# Editing a nanobody against UPF0235 protein E3J38_07590

The target is UPF0235 protein E3J38_07590, from a candidate division TA06 bacterium. The site combines a long loop near the end of its sequence with neighboring strands and the end of a helix.

Target sequence, possibly one domain of the protein: MKKIRVRIKPRALKDEIVGYDSEGVLVVRVSAPPAKGKANRRLIELLAKASGVPKKSIKIISGASSRQKLLTVPDDACLPSRKSETK

Starting nanobody: QVQLVESGGGLVQAGGSLRLSCTASGRTSSINNMAWFRQAPGKEREFLATVSKSGKYTYYMDSVKGRFTISRDKGKNTVYLQMDSLKPEDTAVYYCTADVDYSTGKTYWGQGTQVTVSS

Backbone model:
């Protein structure tokens, strides 16, 4: 399993993996509202589809009620690489 | 510590094809995803595609889907980028990357290989 930090942006017009912000957090837009876990479920669905792994293999381990979350995914999950490295 | 070396760049006519390679050396057992980026003159680095640790899964940006194919040789820590139907707009330095720790964002970068597409 590998850990990823995600910032979720709910109520978007479409589901979108935006990319990493300046702090290395993966920014993800979801079309679902933030209420009643809908945005969290949509986030997991989007990440599973994009990365090739089953939904049940993706877990929110911290920040379930927060815009910034820590998730675990399988090691073989395929996600965008970071655009920048600090030198 | 991981070192990445890209090869296969060069000059090609528009409509042509080129295959880039990138080989990792050093502490390669820690490598997870490998990816390609490019940087055109005066522009920021652009993510293109990534391939999973096993080589089974790929992710492409829409701008390159259908023209570029990323692949990975599991036994040699080598990633490839097959580029077809090349356009002058694809002219850039192409960089190979290797992710080693997703949670901290540690990513190694190669020095780049120049691809020039002429009309």
């Amino acid at each position: 399993m590998k850990k990823i930090r995600v910032r979720i942006k709910p109520r978007a017009l479409k589901d979108e993996i935006v990319g990493y912000d300046s702090e290395g957090v993966l920014v993800v837009r979801v079309s679902a509202p933030p209420a009643k876990g809908k945005a969290n479920r949509r986030l997991i669905e989007l990440l599973a589809k994009a990365s090739g792994v089953p939904k049940k293999s993706i877990k929110i381990i911290s920040g379930a009620s927060s815009r910034q979350k820590l998730l675990t995914v399988p090691d073989d999950a395929c996600l965008p690489s970071r655009k920048s490295e600090t030198k | 510590q991981v070192q990445l070396v890209e090869s296969g760049g060069g000059l090609v006519q528009a409509g042509g094809s080129l295959r880039l390679s990138c080989t990792a050396s050093g502490r390669t057992s820690s490598i997870n995803n490998m990816a390609w980026f490019r940087q055109a003159p005066g522009k920021e680095r652009e993510f293109l595609a990534t391939v999973s640790k096993s080589g089974k899964y790929t992710y492409y940006m829409d701008s390159v889907k259908g023209r570029f194919t990323i692949s990975r040789d599991k036994g040699k820590n080598t990633v490839y980028l097959q580029m077809d139907s090349l356009k002058p707009e694809d002219t850039a330095v192409y960089y190979c990357t290797a992710d080693v720790d997703y949670s901290t964002g540690k990513t190694y970068w190669g020095q780049g290989t120049q691809v020039t597409v002429s009309s």

Numbering runs sequentially along each chain, without an antibody scheme. All structures and binding outcomes here are computational estimates, and none has been measured.

At the start, the nanobody's CDR2 loop sits against target Asp76 and Cys78, CDR3 reaches the strand carrying Lys2 and Ile4, and framework residues cover target Pro80 through Lys83. Each round edits the template, meaning the best nanobody so far.

## Round 1: S52H and Y59K

These CDR2 edits are predicted to impair binding severely. In the template, Ser52 hydrogen-bonds to target Asp76, while Tyr59 rests against target Ala50 and Pro80. The variant cannot be placed reliably, but histidine may crowd the loop, and lysine may suit the nonpolar patch poorly.

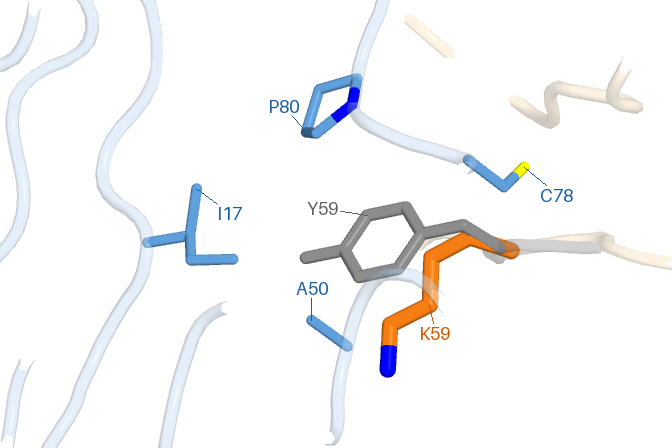
Y59K overlaid on the template's pose near target Ala50 and Pro80, with the old side chain gray, the new one orange and target residues blue. Throughout, dashed lines are the polar contacts of just the one model drawn; the text goes by what most predictions agree on, which may be fewer bonds.

## Round 2: S52Y and T58V

With S52Y and T58V, the modelled interface deteriorates sharply. Thr58 only grazes target Cys78, whereas Ser52 nestles against both Asp76 and Cys78. A tyrosine ring may be too large there, though the variant's position is too uncertain to tell.

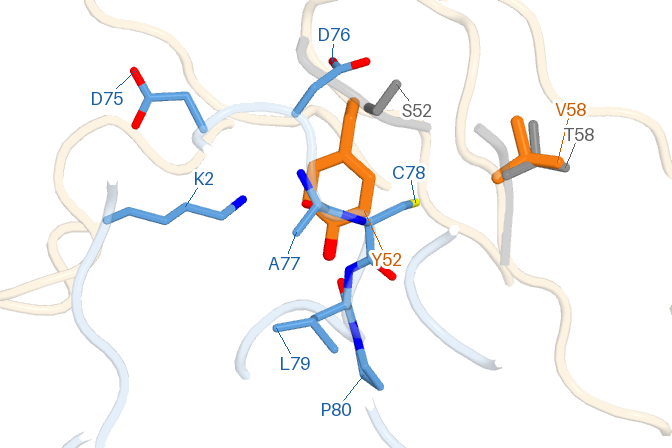
S52Y and T58V overlaid on the template's pose beside target Asp76 and Cys78.

## Round 3: A35N, S52N and Y59R

This trio brings a large predicted loss, with no dependable binding geometry. Ala35 in CDR1 lightly touches target Ser81, and asparagine adds bulk both there and at Ser52. Arginine, like lysine earlier, puts a charge where Tyr59 meets target Ala50 and Pro80, a plausible shared liability.

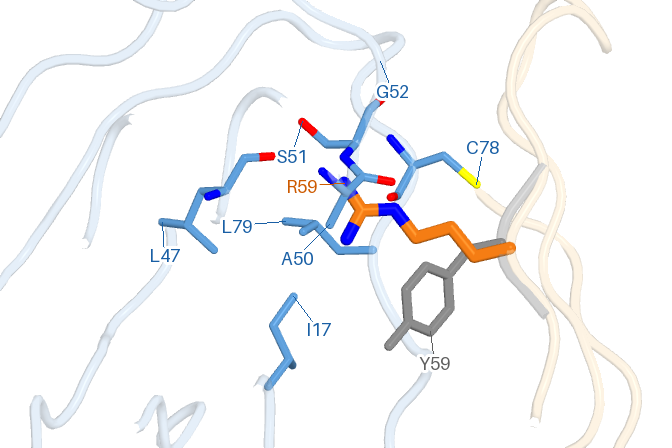
Y59R overlaid on the template's pose near target Ile17, Ala50 and Cys78.

## Round 4: A35I and Y57I

The double isoleucine variant is predicted to bind far more weakly. Tyr57 in CDR2 lies against target Gly52 and Asp76 and hydrogen-bonds to the Gly52 backbone. Isoleucine's side chain cannot make that bond, and may also crowd position 35. No trustworthy pose emerges, and the starting design remains the template.

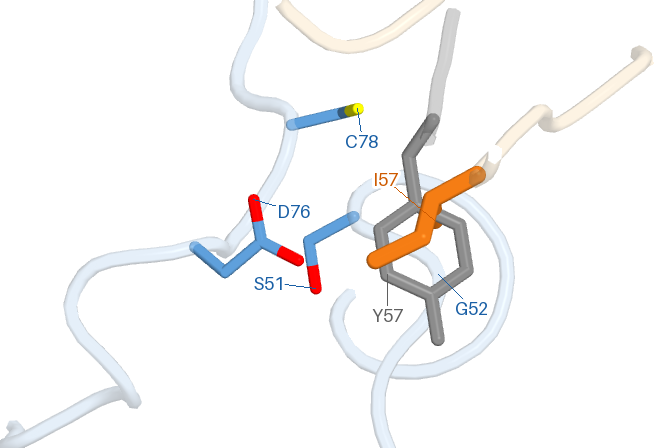
Y57I beside target Gly52, Asp76 and Cys78.

## Round 5: Y102W and T107S

With these CDR3 edits, the modelled interface improves, and both join the template. Tyr102 contacts target Lys2, Ile4 and Leu79, with hydrogen bonds to Pro80 and Arg82. Trp102 keeps Lys2 and Ile4 and bonds instead to the target's Lys3 backbone. Position 107 stays peripheral.

Elsewhere, binder Tyr59 gains contact with target Ile17 and Cys78, while binder Asn33 loses its bond to the target's Leu79 backbone. Tryptophan's broader ring may suit the strand, although the two edits are not tested separately.

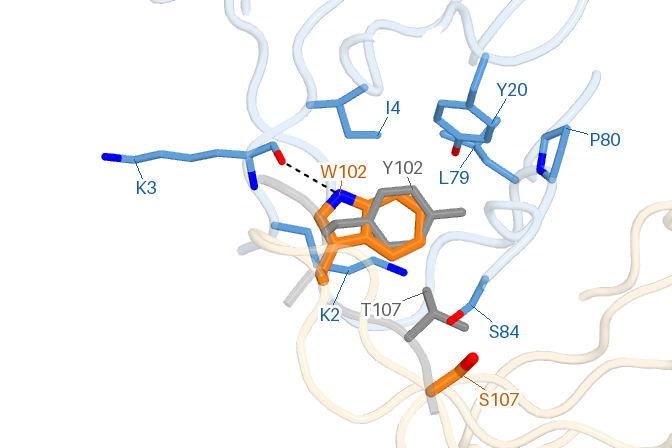
Y102W and T107S with target Lys2, Lys3, Ile4 and Ser84.

## Round 6: T50L, S54G and Y59W

These CDR2 edits are predicted to diminish binding greatly, leaving the pose unresolved. Glycine removes the Ser54 hydroxyl that bonds to target Asp76. Thr50 and Tyr59 both lean on target Cys78, so enlarging them together may overfill that space.

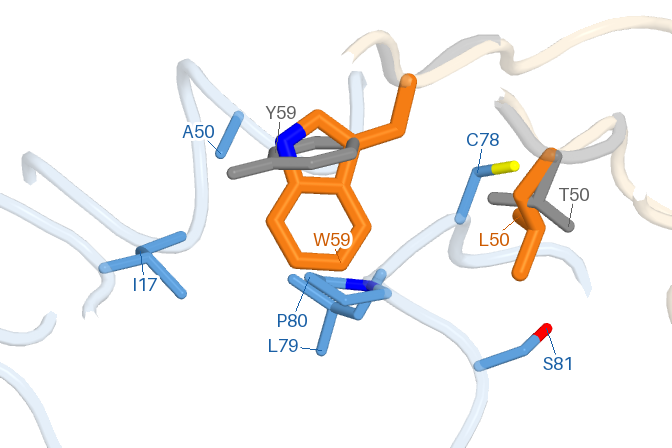
Y59W and T50L overlaid on the template's pose around target Ala50, Cys78 and Pro80.

## Round 7: S52D, Y57K and Y59L

This combination yields a predicted gain and becomes the template. Where Tyr57 rested against target Gly52 and Asp76, Lys57 hydrogen-bonds to both backbones and forms a salt bridge with Asp76. Leu59 keeps target Ala50, Cys78 and Pro80, trading Ile17 for Leu79.

Asp52 gives up serine's bond to target Asp76 and only brushes Cys78. Binder Asn32 loses its hydrogen bonds and Thr50 its packing, while Trp102 gains target Leu79 and Arg82. The new charge pair and compact hydrophobic side chain plausibly outweigh those losses.

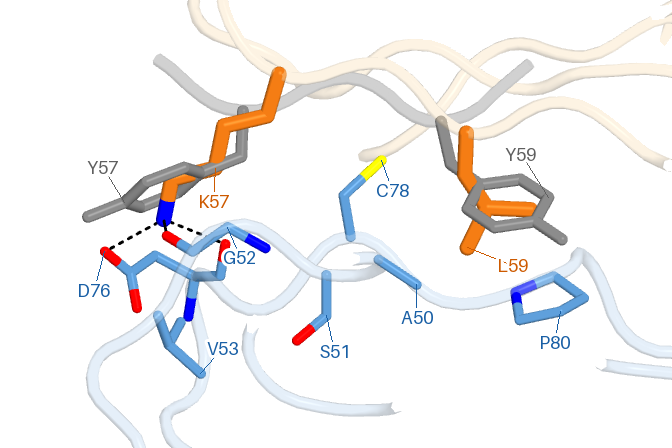
Y57K and Y59L with target Ala50, Gly52, Asp76 and Pro80.

## Round 8: K57R and Y108F

K57R with Y108F is predicted to bind much more weakly. Arg57 reproduces lysine's contacts, including the salt bridge to target Asp76. In CDR3, Phe108 loses only tyrosine's faint touch on target Thr86. These contacts do not explain so large a drop.

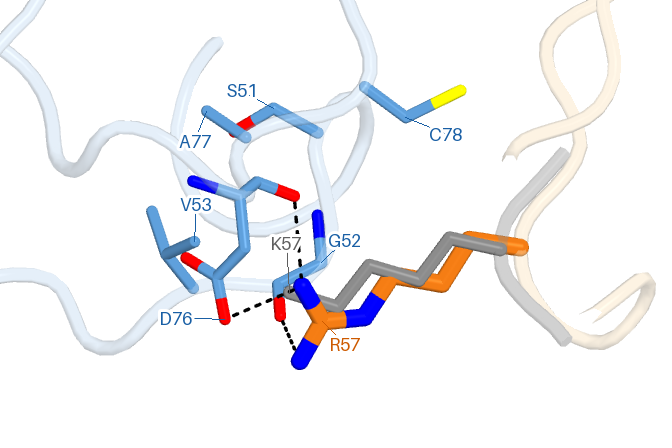
K57R beside target Gly52, Asp76 and Cys78.

## Round 9: N33W, D99Y and W102D

The modelled interface deteriorates badly under these edits, and no clear pose remains. Trp102 spans target Lys2, Ile4, Leu79 and Arg82, a surface that a small, charged aspartate probably cannot cover. D99Y also replaces a hydrogen-bond partner of target Ser81, while N33W adds bulk where CDR1 skims the target loop.

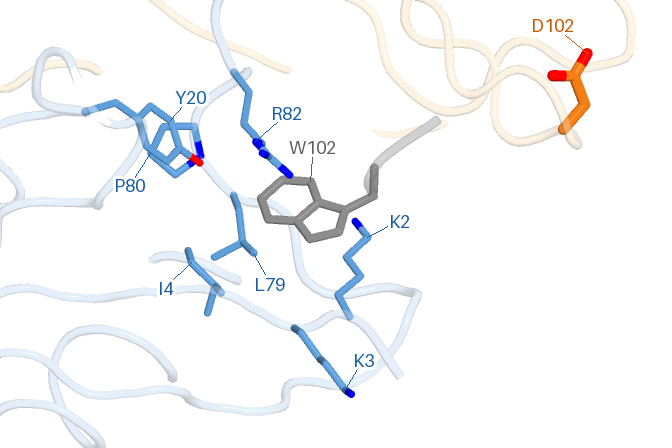
W102D overlaid on the template's pose among target Lys2, Ile4, Leu79 and Arg82.

## Round 10: T58F and S107R

A large predicted loss follows T58F and S107R. Thr58 makes only glancing contact with target Ala50 and Cys78, as Ser107 does with Ser84 and Thr86. Both replacements are much bigger, and arginine might be repelled by the target's basic tail, but without a reliable pose the cause stays open.

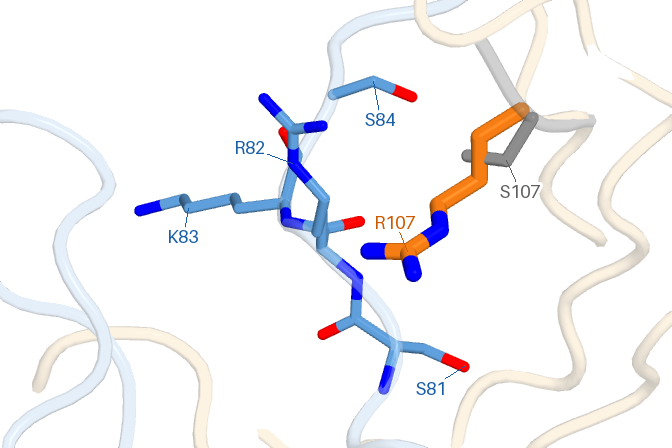
S107R overlaid on the template's pose near target Arg82, Lys83 and Ser84.

## Round 11: T58M, W102D and S103E

These edits are predicted to impair binding heavily, and the variant finds no convincing placement. Thr58 and Ser103 hardly engage the target, so the likeliest cost is losing Trp102, with its broad packing and its hydrogen bond to the target's Lys3 backbone.

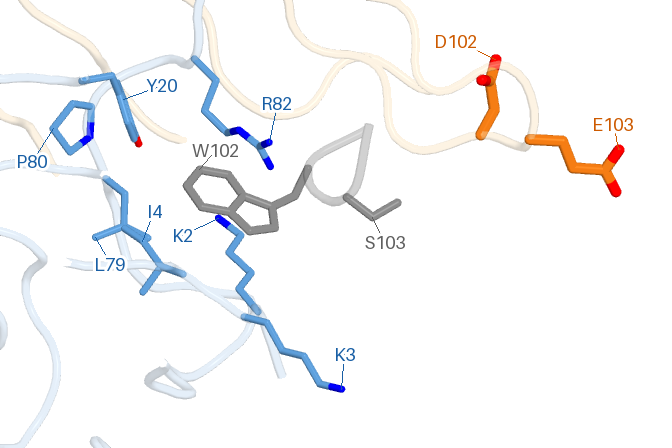
W102D and S103E overlaid on the template's pose near target Lys3, Ile4 and Arg82.

## Round 12: W102D and S107W

This pair is predicted to diminish binding steeply, with the geometry again uncertain. A tryptophan at peripheral position 107 does not make up for the one removed from 102. Although target Lys2 and Arg82 are positive, their surroundings appear to favor a ring over an acid.

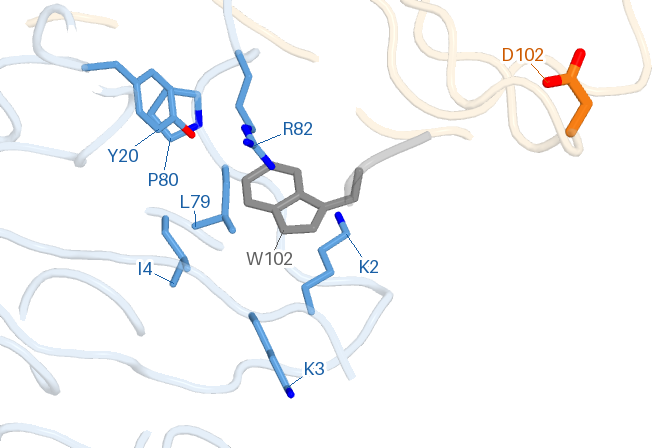
W102D overlaid on the template's pose beside target Lys2, Tyr20 and Arg82.

## Round 13: K57L and S103E

With K57L and S103E, the nanobody is predicted to bind far more weakly and has no settled pose. Leucine lacks the amino group that ties Lys57 to target Gly52 and Asp76, a likely cost. Glutamate at 103, beside target Arg82, may contribute too. The round 7 template stands.

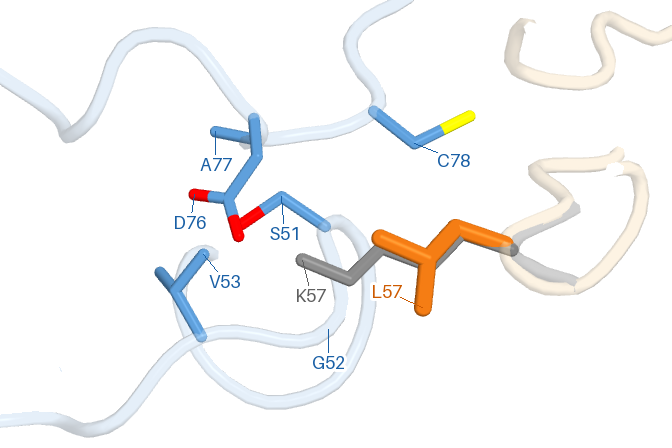
K57L overlaid on the template's pose near target Gly52 and Asp76.

## Round 14: S30E and K53R

S30E in CDR1 and K53R in CDR2 are predicted to boost binding, and both are carried forward. Neither position holds a consistent target contact in the template or the variant, so direct contacts cannot explain the gain. An effect on loop shape or overall electrostatics is possible.

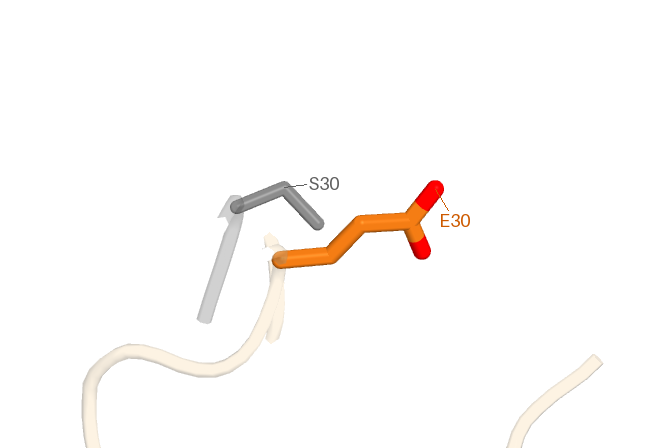
S30E, with no target residue close enough to draw.

## Round 15: T104V and S107R

These CDR3 edits produce a large predicted loss. Neither Thr104 nor Ser107 steadily touches the target in this template, and the variant cannot be positioned with confidence, so contacts offer no explanation. S107R also featured in round 10, but is never tested alone.

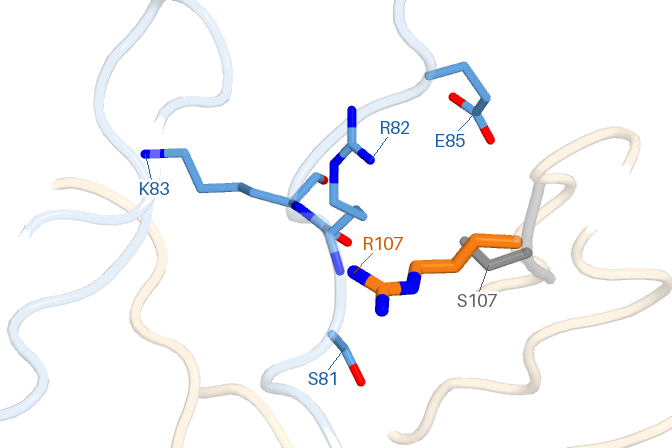
S107R overlaid on the template's pose near target Arg82, Lys83 and Glu85.

## Round 16: T50S and S103D

The modelled interface deteriorates greatly with T50S and S103D, leaving no credible pose. Serine removes a methyl group from Thr50, which skims target Cys78, Leu79 and Ser81. Ser103 now bonds through its backbone to target Arg82. Aspartate could keep that bond in principle, but may shift the loop.

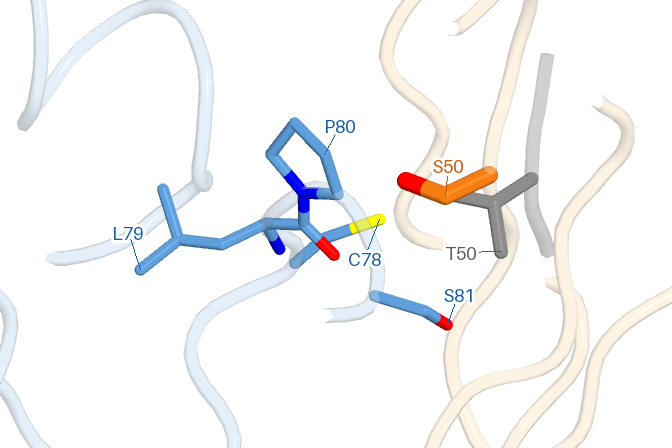
T50S beside target Cys78, Leu79 and Ser81.

## Round 17: K57Y and L59Y

Restoring both original tyrosines is predicted to impair binding severely. It removes the salt bridge to target Asp76 and leucine's fit against Ala50 and Cys78 through Pro80, and the pose becomes uncertain. Binder Asp52 remains, and may be poorly tolerated near target Asp76 without Lys57 to offset its charge.

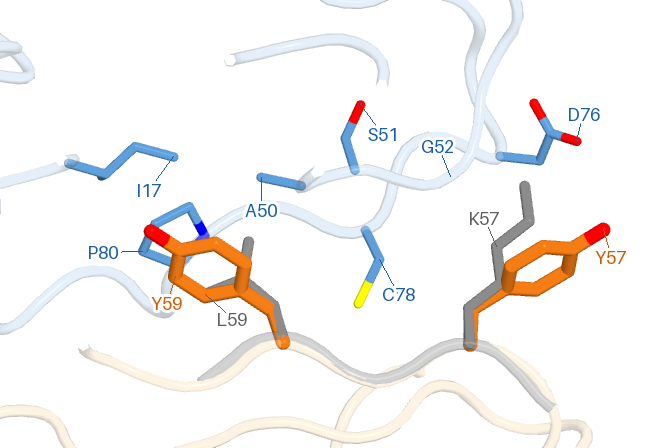
L59Y and K57Y overlaid on the template's pose near target Ala50, Asp76 and Pro80.

## Round 18: L59D, D99P and S103D

This variant is predicted to bind much more weakly and lacks a dependable pose. Asp59 would bring charge to the nonpolar patch around target Ala50 and Pro80. Proline removes the Asp99 side chain that bonds to target Ser81 and could distort CDR3, where S103D adds another possible disturbance.

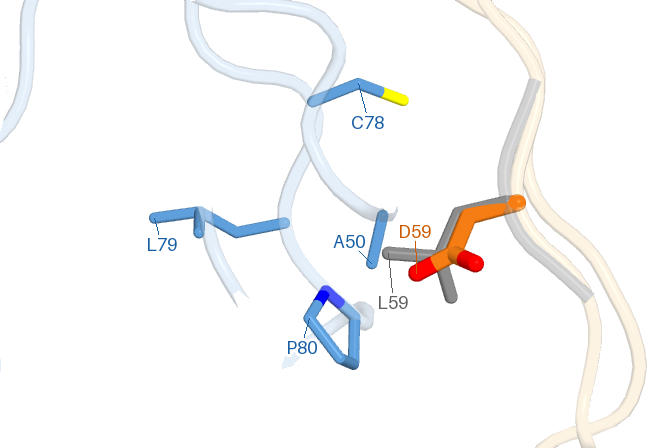
L59D overlaid on the template's pose against target Ala50, Cys78, Leu79 and Pro80.

## The resulting design

The best design is the round 14 template, carrying S30E, S52D, K53R, Y57K, Y59L, Y102W and T107S. It is predicted to bind far more tightly than the start, with a confidently modelled interface.

Final sequence: QVQLVESGGGLVQAGGSLRLSCTASGRTSEINNMAWFRQAPGKEREFLATVDRSGKKTLYMDSVKGRFTISRDKGKNTVYLQMDSLKPEDTAVYYCTADVDWSTGKSYWGQGTQVTVSS

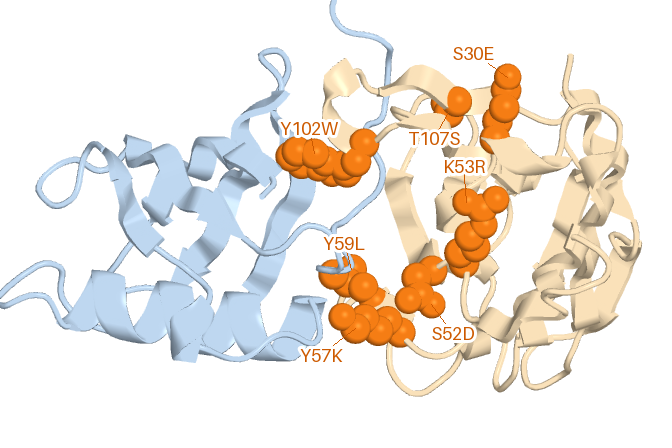
The final complex, with the target pale blue, the binder pale orange and side chains that differ from the start as orange spheres.

## What this target wants

The predictions favor three anchors on the binder. Position 102 suits a large aromatic: in the final model, tryptophan contacts target Lys2, Lys3, Ile4, Tyr20, Leu79 and Arg82, and hydrogen-bonds to Tyr20 and the Pro80 backbone. Position 57 suits lysine, which pairs with target Asp76 and bonds to the Gly52 backbone. Position 59 suits a medium-sized hydrophobic residue such as leucine, against target Ala50 and Cys78 through Pro80.

Around them, binder Phe37 and Phe47 cover target Ser81, Asp99 hydrogen-bonds to it, and the Ser103 backbone holds target Arg82. Framework Glu44 and Asp62 form salt bridges with target Lys83 and Lys14, respectively.

The predictions disfavor aspartate at 102, acids at 103, charge at 59, aliphatic residues at 57 and bulky side chains at 52 or 107. Even arginine at 57 fares poorly alongside Y108F. Because every round combines edits, these preferences are inferred from groups of changes.